# Tuning a minibinder against a bacterial methyltransferase

The starting design is a helical minibinder of 66 residues that rests its second and third helices, and the loop between them, against a bacterial methylated-DNA--protein-cysteine methyltransferase.

Target: MRLLSHGIIKITHQREGVKTKMVSVETLTTPVGRLCIIADGGGLKEIHIKRLPPINTIKSRYGKITEGYSHVVETVIAQLEKYFRGERVFFDGIPLNPEGTAFLKGVWAAMREIPYGEVRTYGELARKLETSPRAVGLACRMNPIPIVVPCHRVVAGDLSLYNYSGGLEIKRKLLELEGIKTAGGRIIIP

Starting binder: QSRRFRSAEELRAHAEQLARQMAANGAPPERVAEARRQFEQMLALRPQAYEILTKDDLEAFFRHFQ

Co-folded model of the target and the binder:
Amino acid sequence: MRLLSHGIIKITHQREGVKTKMVSVETLTTPVGRLCIIADGGGLKEIHIKRLPPINTIKSRYGKITEGYSHVVETVIAQLEKYFRGERVFFDGIPLNPEGTAFLKGVWAAMREIPYGEVRTYGELARKLETSPRAVGLACRMNPIPIVVPCHRVVAGDLSLYNYSGGLEIKRKLLELEGIKTAGGRIIIP
Amino acid sequence: QSRRFRSAEELRAHAEQLARQMAANGAPPERVAEARRQFEQMLALRPQAYEILTKDDLEAFFRHFQ
Repeated sequence: MRLLSHGIIKITHQREGVKTKMVSVETLTTPVGRLCIIADGGGLKEIHIKRLPPINTIKSRYGKITEGYSHVVETVIAQLEKYFRGERVFFDGIPLNPEGTAFLKGVWAAMREIPYGEVRTYGELARKLETSPRAVGLACRMNPIPIVVPCHRVVAGDLSLYNYSGGLEIKRKLLELEGIKTAGGRIIIP
Repeated sequence: QSRRFRSAEELRAHAEQLARQMAANGAPPERVAEARRQFEQMLALRPQAYEILTKDDLEAFFRHFQ
């Protein structure tokens, strides 16, 4: 595949009833594994860690895959590179366009408010969102944009890591990268 | 100890059981309908959700709408 100088994402103004499905797909090698990053004209849609979706699966969900540049993808990759070098990255200025229900999107939005290097418990988020810790846990497992939507920053009330969609090893690595120490599947408070 | 579902059919059956329990417990019909709608939207977005979710997760999801 030859790289062309068509670095411009073609953004079309869509009217109701017409669907133009086109996504950009890129990969990035990181300390937690190879990432697959998917975005469209509305923003970042998915990040997959280690187990990348087959091309046909992506096409089934979103239609065409463009070879052109995506400013969203370029920006998120640049910030991910800084993040994995240990810089405090906020992923601000990246529009998100995940598929999800109103409930799921509400939880994901609350997760984005958790600062780099901090954690919140499932209970804290549940109280804010007037739901249960288990329902917050469901939304964490359904998170289509890990890292940028920081479900790794959500832990159990006893400070155990509890669960992570990509595995506890990845959750631990992300937390430790952010300066949060862990041992035995738990966060260590200094 | 919560286990994941073996199939999408098993997940749907449990979700329907939970929706019926909501109704039996006095939840307004529009709230039961919203829970069902959001569950079906979630499945449409992630057809393999049965590999991710447990029965406790699904119970908590439906309780959110009560």

Binder helix 2 lies along target residues Glu99 to Leu104, and the loop covers target Leu138, Arg141 and Met142. Helix 3 reaches target Phe103, Thr131, Arg134 and Ala135. Throughout, residues numbered 99 or above are the target's, and the rest are the binder's.

All structures and binding effects here are predictions from computer models, not measurements. Each trial modifies the reference, the best design so far.

## Trial 1: Met42Phe/Arg46Tyr

Q: What do aromatic rings at 42 and 46 do?

A: The variant ranks lower, with no dependable binding pose. In the reference, Met42 on helix 2 packs against Leu104 and Met142, while loop residue Arg46 touches Met142 and hydrogen-bonds to its backbone. Two rigid rings may fit poorly where flexible chains lay.

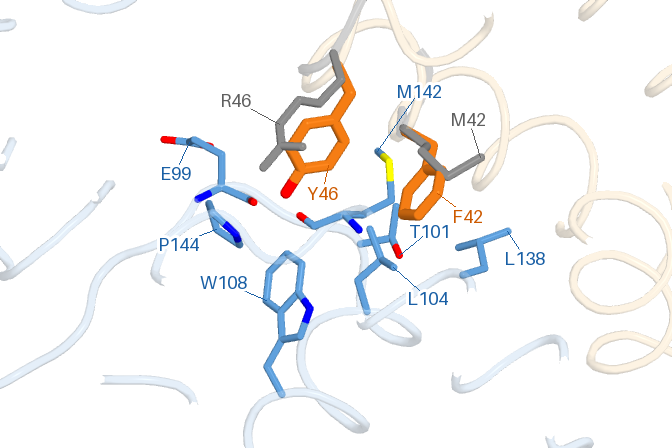
Met42Phe/Arg46Tyr overlaid on the reference pose near Leu104 and Met142, with old side chains gray, new ones orange and target residues blue. Each close-up shows one of several predicted models, with close polar atoms joined by dashes; only those that persist from model to model count as bonds in the text.

## Trial 2: Leu11Met/Gln41Glu/Lys55Glu/Asp56Asn

Q: How does this mostly charge-shifting set fare?

A: It comes out far ahead in the prediction, and all four changes enter the reference. The contacts do not explain why: 41 still packs on Thr101, 56 still packs on Arg134, and neither 11 nor 55 steadily touches the target. A more negative binder might suit this arginine-bearing site.

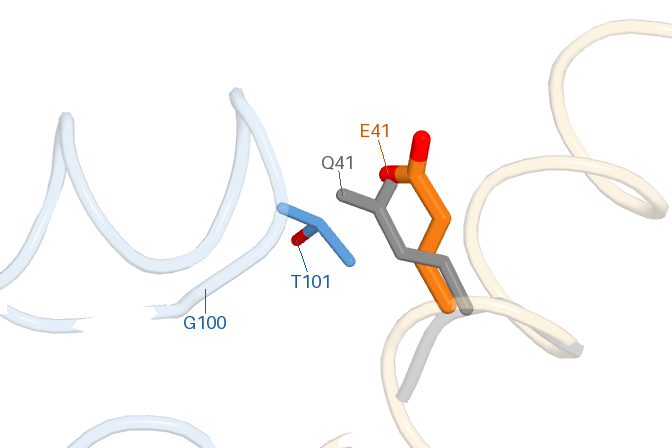
Gln41Glu beside target Gly100 and Thr101.

## Trial 3: Gln38Asn/Arg46Phe

Q: What follows from a shorter amide at 38 and a ring at 46?

A: The pair is predicted to be very harmful, and no reliable pose emerges. Gln38 on helix 2 hydrogen-bonds to Thr101 and the Phe103 backbone, and asparagine, one carbon shorter, may not reach both. Replacing Arg46, which rests on Met142, could also matter.

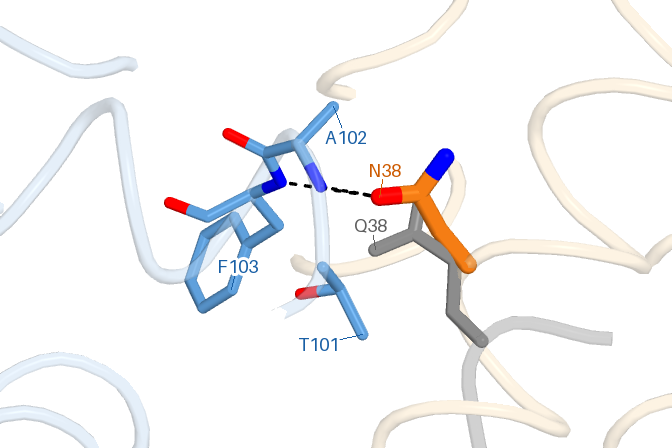
Gln38Asn near target Thr101, Ala102 and Phe103.

## Trial 4: Glu41Asp/Arg46Phe/Ala49Glu/Ala60Leu

Q: How does Phe46 do alongside a shorter acid and two enlarged alanines?

A: This design ranks far lower and cannot be placed with confidence. Ala49 sits against Met142, and Ala60 against Arg134 and Ala135. Glutamate could put charge on a greasy surface and leucine could crowd helix 3, while Asp41 has less reach toward Thr101.

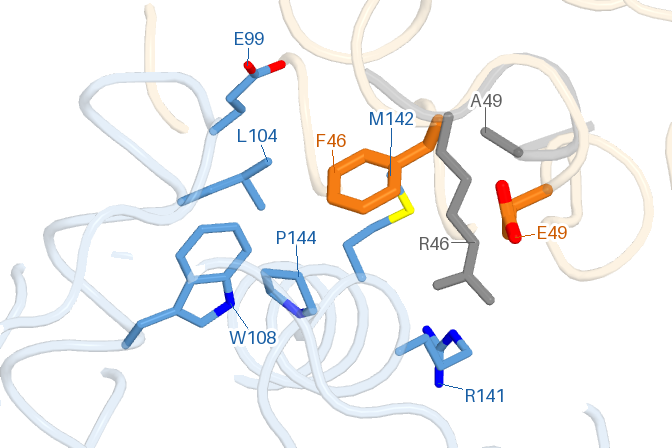
Arg46Phe/Ala49Glu overlaid on the reference pose near target Leu104, Arg141 and Met142.

## Trial 5: Ile52Phe/Leu53Gln

Q: What if the loop gains a ring and an amide?

A: The prediction puts it far behind, without a settled pose. Leu53 covers nonpolar Leu138 and Met142, so polar glutamine is a plausible cause. Phenylalanine may also fit badly where Ile52 meets Arg141.

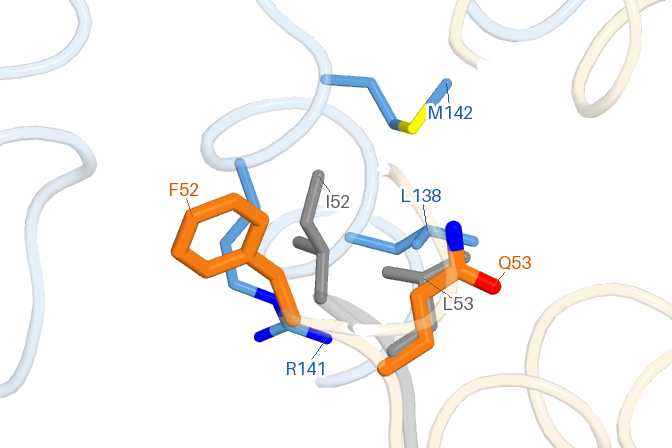
Ile52Phe/Leu53Gln beside target Leu138, Arg141 and Met142.

## Trial 6: Gln38Ile/Leu53Gln/Asn56Tyr/Ala60Val

Q: How does Gln53 fare with new side chains at 38, 56 and 60?

A: The variant ranks much lower, and its placement is uncertain. Isoleucine cannot make Gln38's side-chain hydrogen bonds, Gln53 again brings polarity to Leu138 and Met142, and Tyr56 and Val60 add bulk beside Arg134. Any of these could contribute.

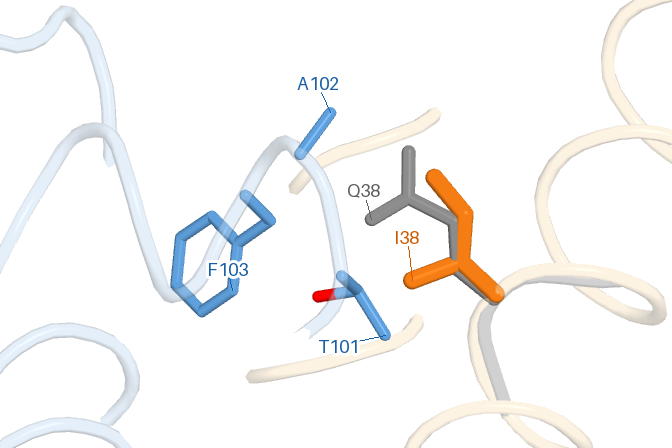
Gln38Ile overlaid on the reference pose near target Thr101 and Phe103.

## Trial 7: Arg46Phe/Ile52Met

Q: What happens when Phe46 is paired with methionine at 52?

A: The pair ranks far higher and is carried into the reference. Arg46 touched only Met142, whereas Phe46 also packs on Gly100 and Leu104. Met52 keeps Ile52's contact with Arg141 and adds Met142, though Ala49 largely loses touch with that residue.

Fuller nonpolar coverage probably explains the gain, but neither change is tested alone. Phe46's earlier setbacks may reflect its partner changes or a need for Met52.

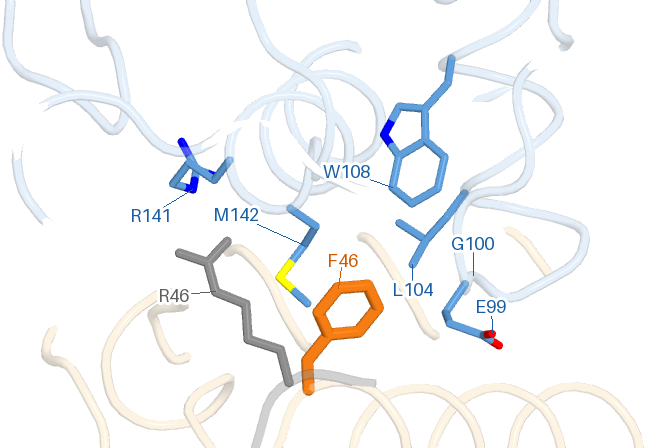
Arg46Phe beside target Gly100, Leu104 and Met142.

## Trial 8: Phe46Tyr/Met52Leu/Glu59Arg/His64Gln

Q: How do three modest swaps and a charge reversal compare?

A: They come out far behind in the prediction, with no trustworthy pose. Tyr46 brings a hydroxyl toward a nonpolar patch, and branched Leu52 may not follow methionine's path. Gln64 removes a ring that packs on Phe103 and hydrogen-bonds to Thr131. Glu59 had no steady target contact.

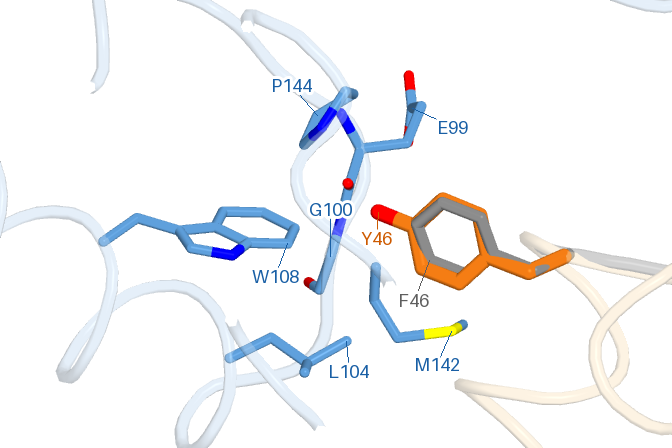
Phe46Tyr overlaid on the reference pose near target Gly100, Leu104 and Met142.

## Trial 9: Leu45Met/Phe46Ile/Leu53Ile/Phe65Tyr

Q: What does reshaping four hydrophobic side chains do?

A: It is predicted to be strongly harmful and leaves the pose unresolved. Leu45 lies on Glu99 and Gly100, Phe46 spans Gly100, Leu104 and Met142, and Leu53 covers Leu138 and Met142; Phe65 only grazes Phe103. These swaps largely preserve greasiness, so shape probably matters too.

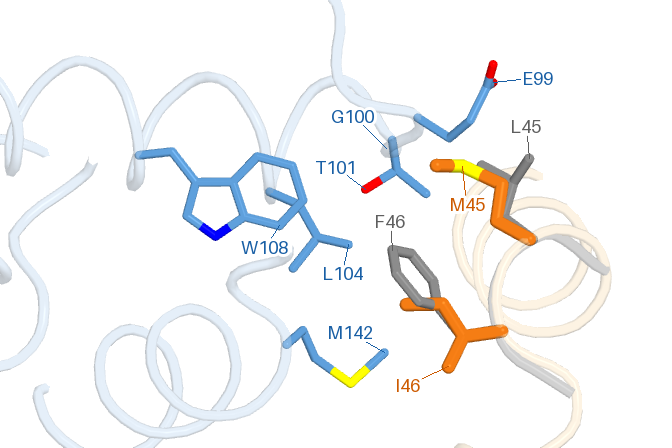
Leu45Met/Phe46Ile overlaid on the reference pose near target Glu99, Gly100 and Leu104.

## Trial 10: Phe46Met/Tyr50Glu/Met52Thr/Asn56Asp

Q: How does the design respond to two smaller loop residues and two added acids?

A: It ranks far lower and finds no convincing pose. Losing Phe46's ring and shortening Met52 probably uncovers part of Met142. Tyr50 had no lasting target contact, and Asp56 restores the starting residue beside Arg134.

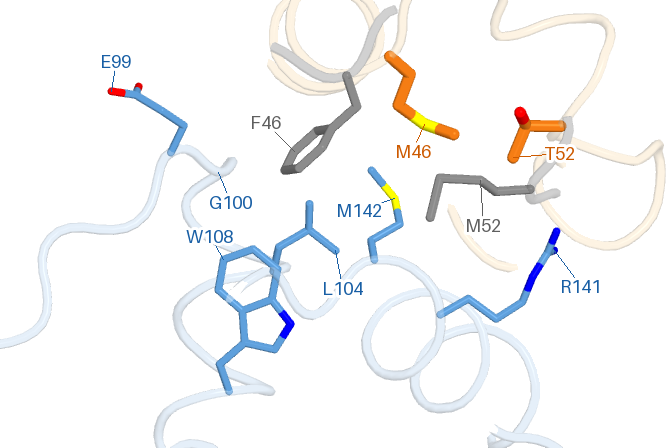
Phe46Met/Met52Thr near target Leu104, Arg141 and Met142.

## Trial 11: Leu45Phe/Asp57Tyr

Q: What comes of placing a ring on each of helices 2 and 3?

A: The variant falls far behind in the prediction, with its docking in doubt. Asp57 forms salt bridges with both Arg134 and Arg141, which neutral tyrosine cannot replace. Phe45 may also crowd Glu99 and Gly100.

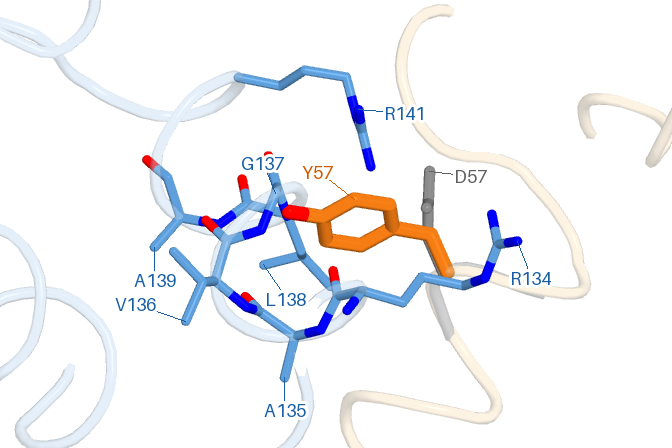
Asp57Tyr overlaid on the reference pose near target Arg134, Leu138 and Arg141.

## Trial 12: Glu41Leu/Asn56Leu/Asp57Glu/Phe61Tyr

Q: What about a longer acid at 57, two leucines and a tyrosine?

A: This combination ranks much lower, although it retains a pose. Glu57 keeps the salt bridge to Arg141 but merely packs on Arg134 and Leu138. Elsewhere, Gln38 loses its hydrogen bond to the Phe103 backbone. Leu41, Leu56 and Tyr61 keep their predecessors' partners, so the lost polar links are the likeliest explanation.

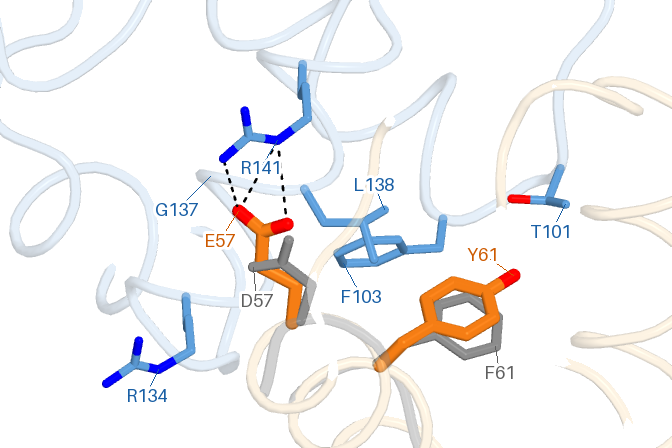
Asp57Glu/Phe61Tyr among target Phe103, Arg134, Leu138 and Arg141.

## Trial 13: Gln38Asn/Phe65Tyr

Q: How does Asn38 do with an added hydroxyl at 65?

A: These changes are predicted to be very harmful, yielding no firm pose. Because Phe65 only brushes Phe103, suspicion falls mainly on Asn38 and its shorter reach toward Thr101 and the Phe103 backbone.

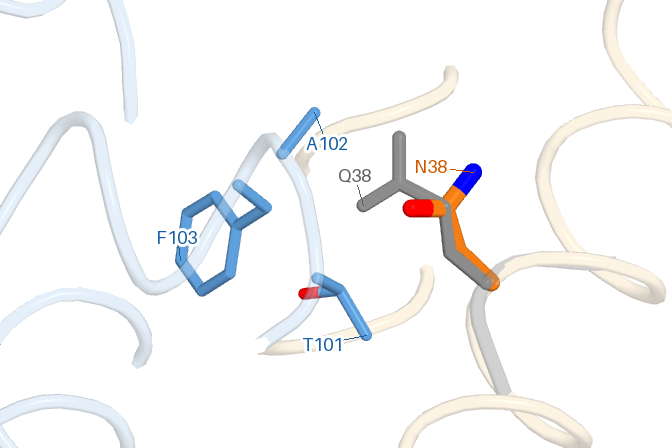
Gln38Asn overlaid on the reference pose near target Thr101 and Phe103.

## Trial 14: Leu45Glu/Ala49Leu/Met52Ile/Asp57Asn

Q: What if an acid appears at 45 and disappears at 57, while the loop is reshaped?

A: The design ranks far lower and docks differently. Asn57 gives up both salt bridges and hydrogen-bonds to the Glu99 backbone, while Glu45 leaves Glu99 and Gly100 to pair with Arg134. Leu49 meets Leu138. Ile52 moves onto Phe103, Leu104 and Leu138, its backbone hydrogen-bonding to Thr101. Relocating the acid may encourage this rearrangement.

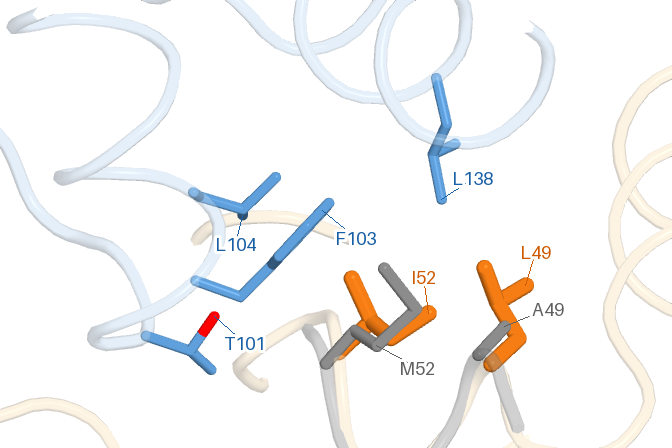
Ala49Leu/Met52Ile near target Phe103, Leu104 and Leu138, with the old binder overlaid on the new pose.

## Trial 15: Gln38Asn/Glu41Gln/Met52Ile/Asn56Asp

Q: How does Asn38 fare with three returns to starting residues?

A: It comes out far behind in the prediction and lacks a credible pose. Asn38 again may fall short of its hydrogen-bond partners. The reversions, beside Thr101, Met142 and Arg134, also undo parts of two favorable sets, so the cause stays uncertain.

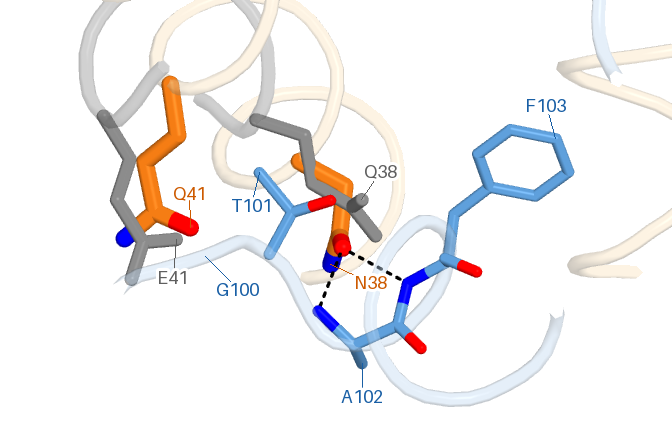
Gln38Asn/Glu41Gln beside target Gly100, Thr101 and Phe103.

## The resulting design

The best design comes from trial 7 and carries Leu11Met/Gln41Glu/Arg46Phe/Ile52Met/Lys55Glu/Asp56Asn. It ranks far higher than the start, with a confidently modelled interface.

Final binder: QSRRFRSAEEMRAHAEQLARQMAANGAPPERVAEARRQFEEMLALFPQAYEMLTENDLEAFFRHFQ

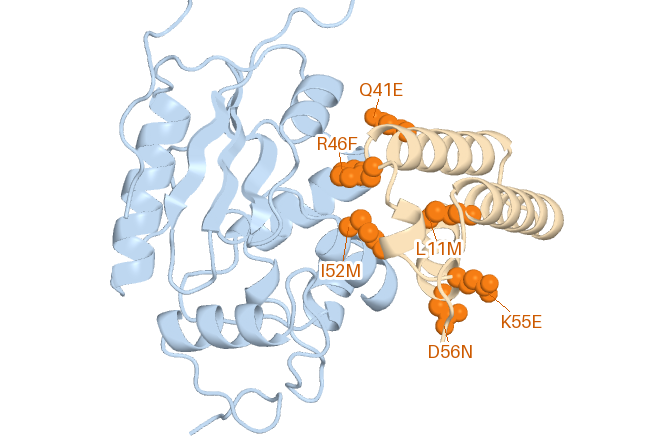
The final complex, with the target pale blue, the binder pale orange and side chains that differ from the start as orange spheres.

## What this target wants

Every trial combines changes, so preferences at single positions are inferences. The predictions favor nonpolar coverage of target Leu104, Leu138 and Met142, supplied by binder Met42, Phe46, Met52 and Leu53, with Phe61 against Phe103 and Leu138.

Around that core, they favor polar groups with the proper reach: Gln38 for Thr101 and the Phe103 backbone, Asp57 for both Arg134 and Arg141, and His64 for Thr131. Leu45 along Glu99 and Gly100, and small Ala60 against Arg134 and Ala135, complete the fit, with Glu41 and Asn56 at its edges.

The predictions argue against shortening Gln38, lengthening or neutralizing Asp57, putting polar groups at 53, adding bulk at 60, or exchanging Phe46 and Met52 for merely similar side chains.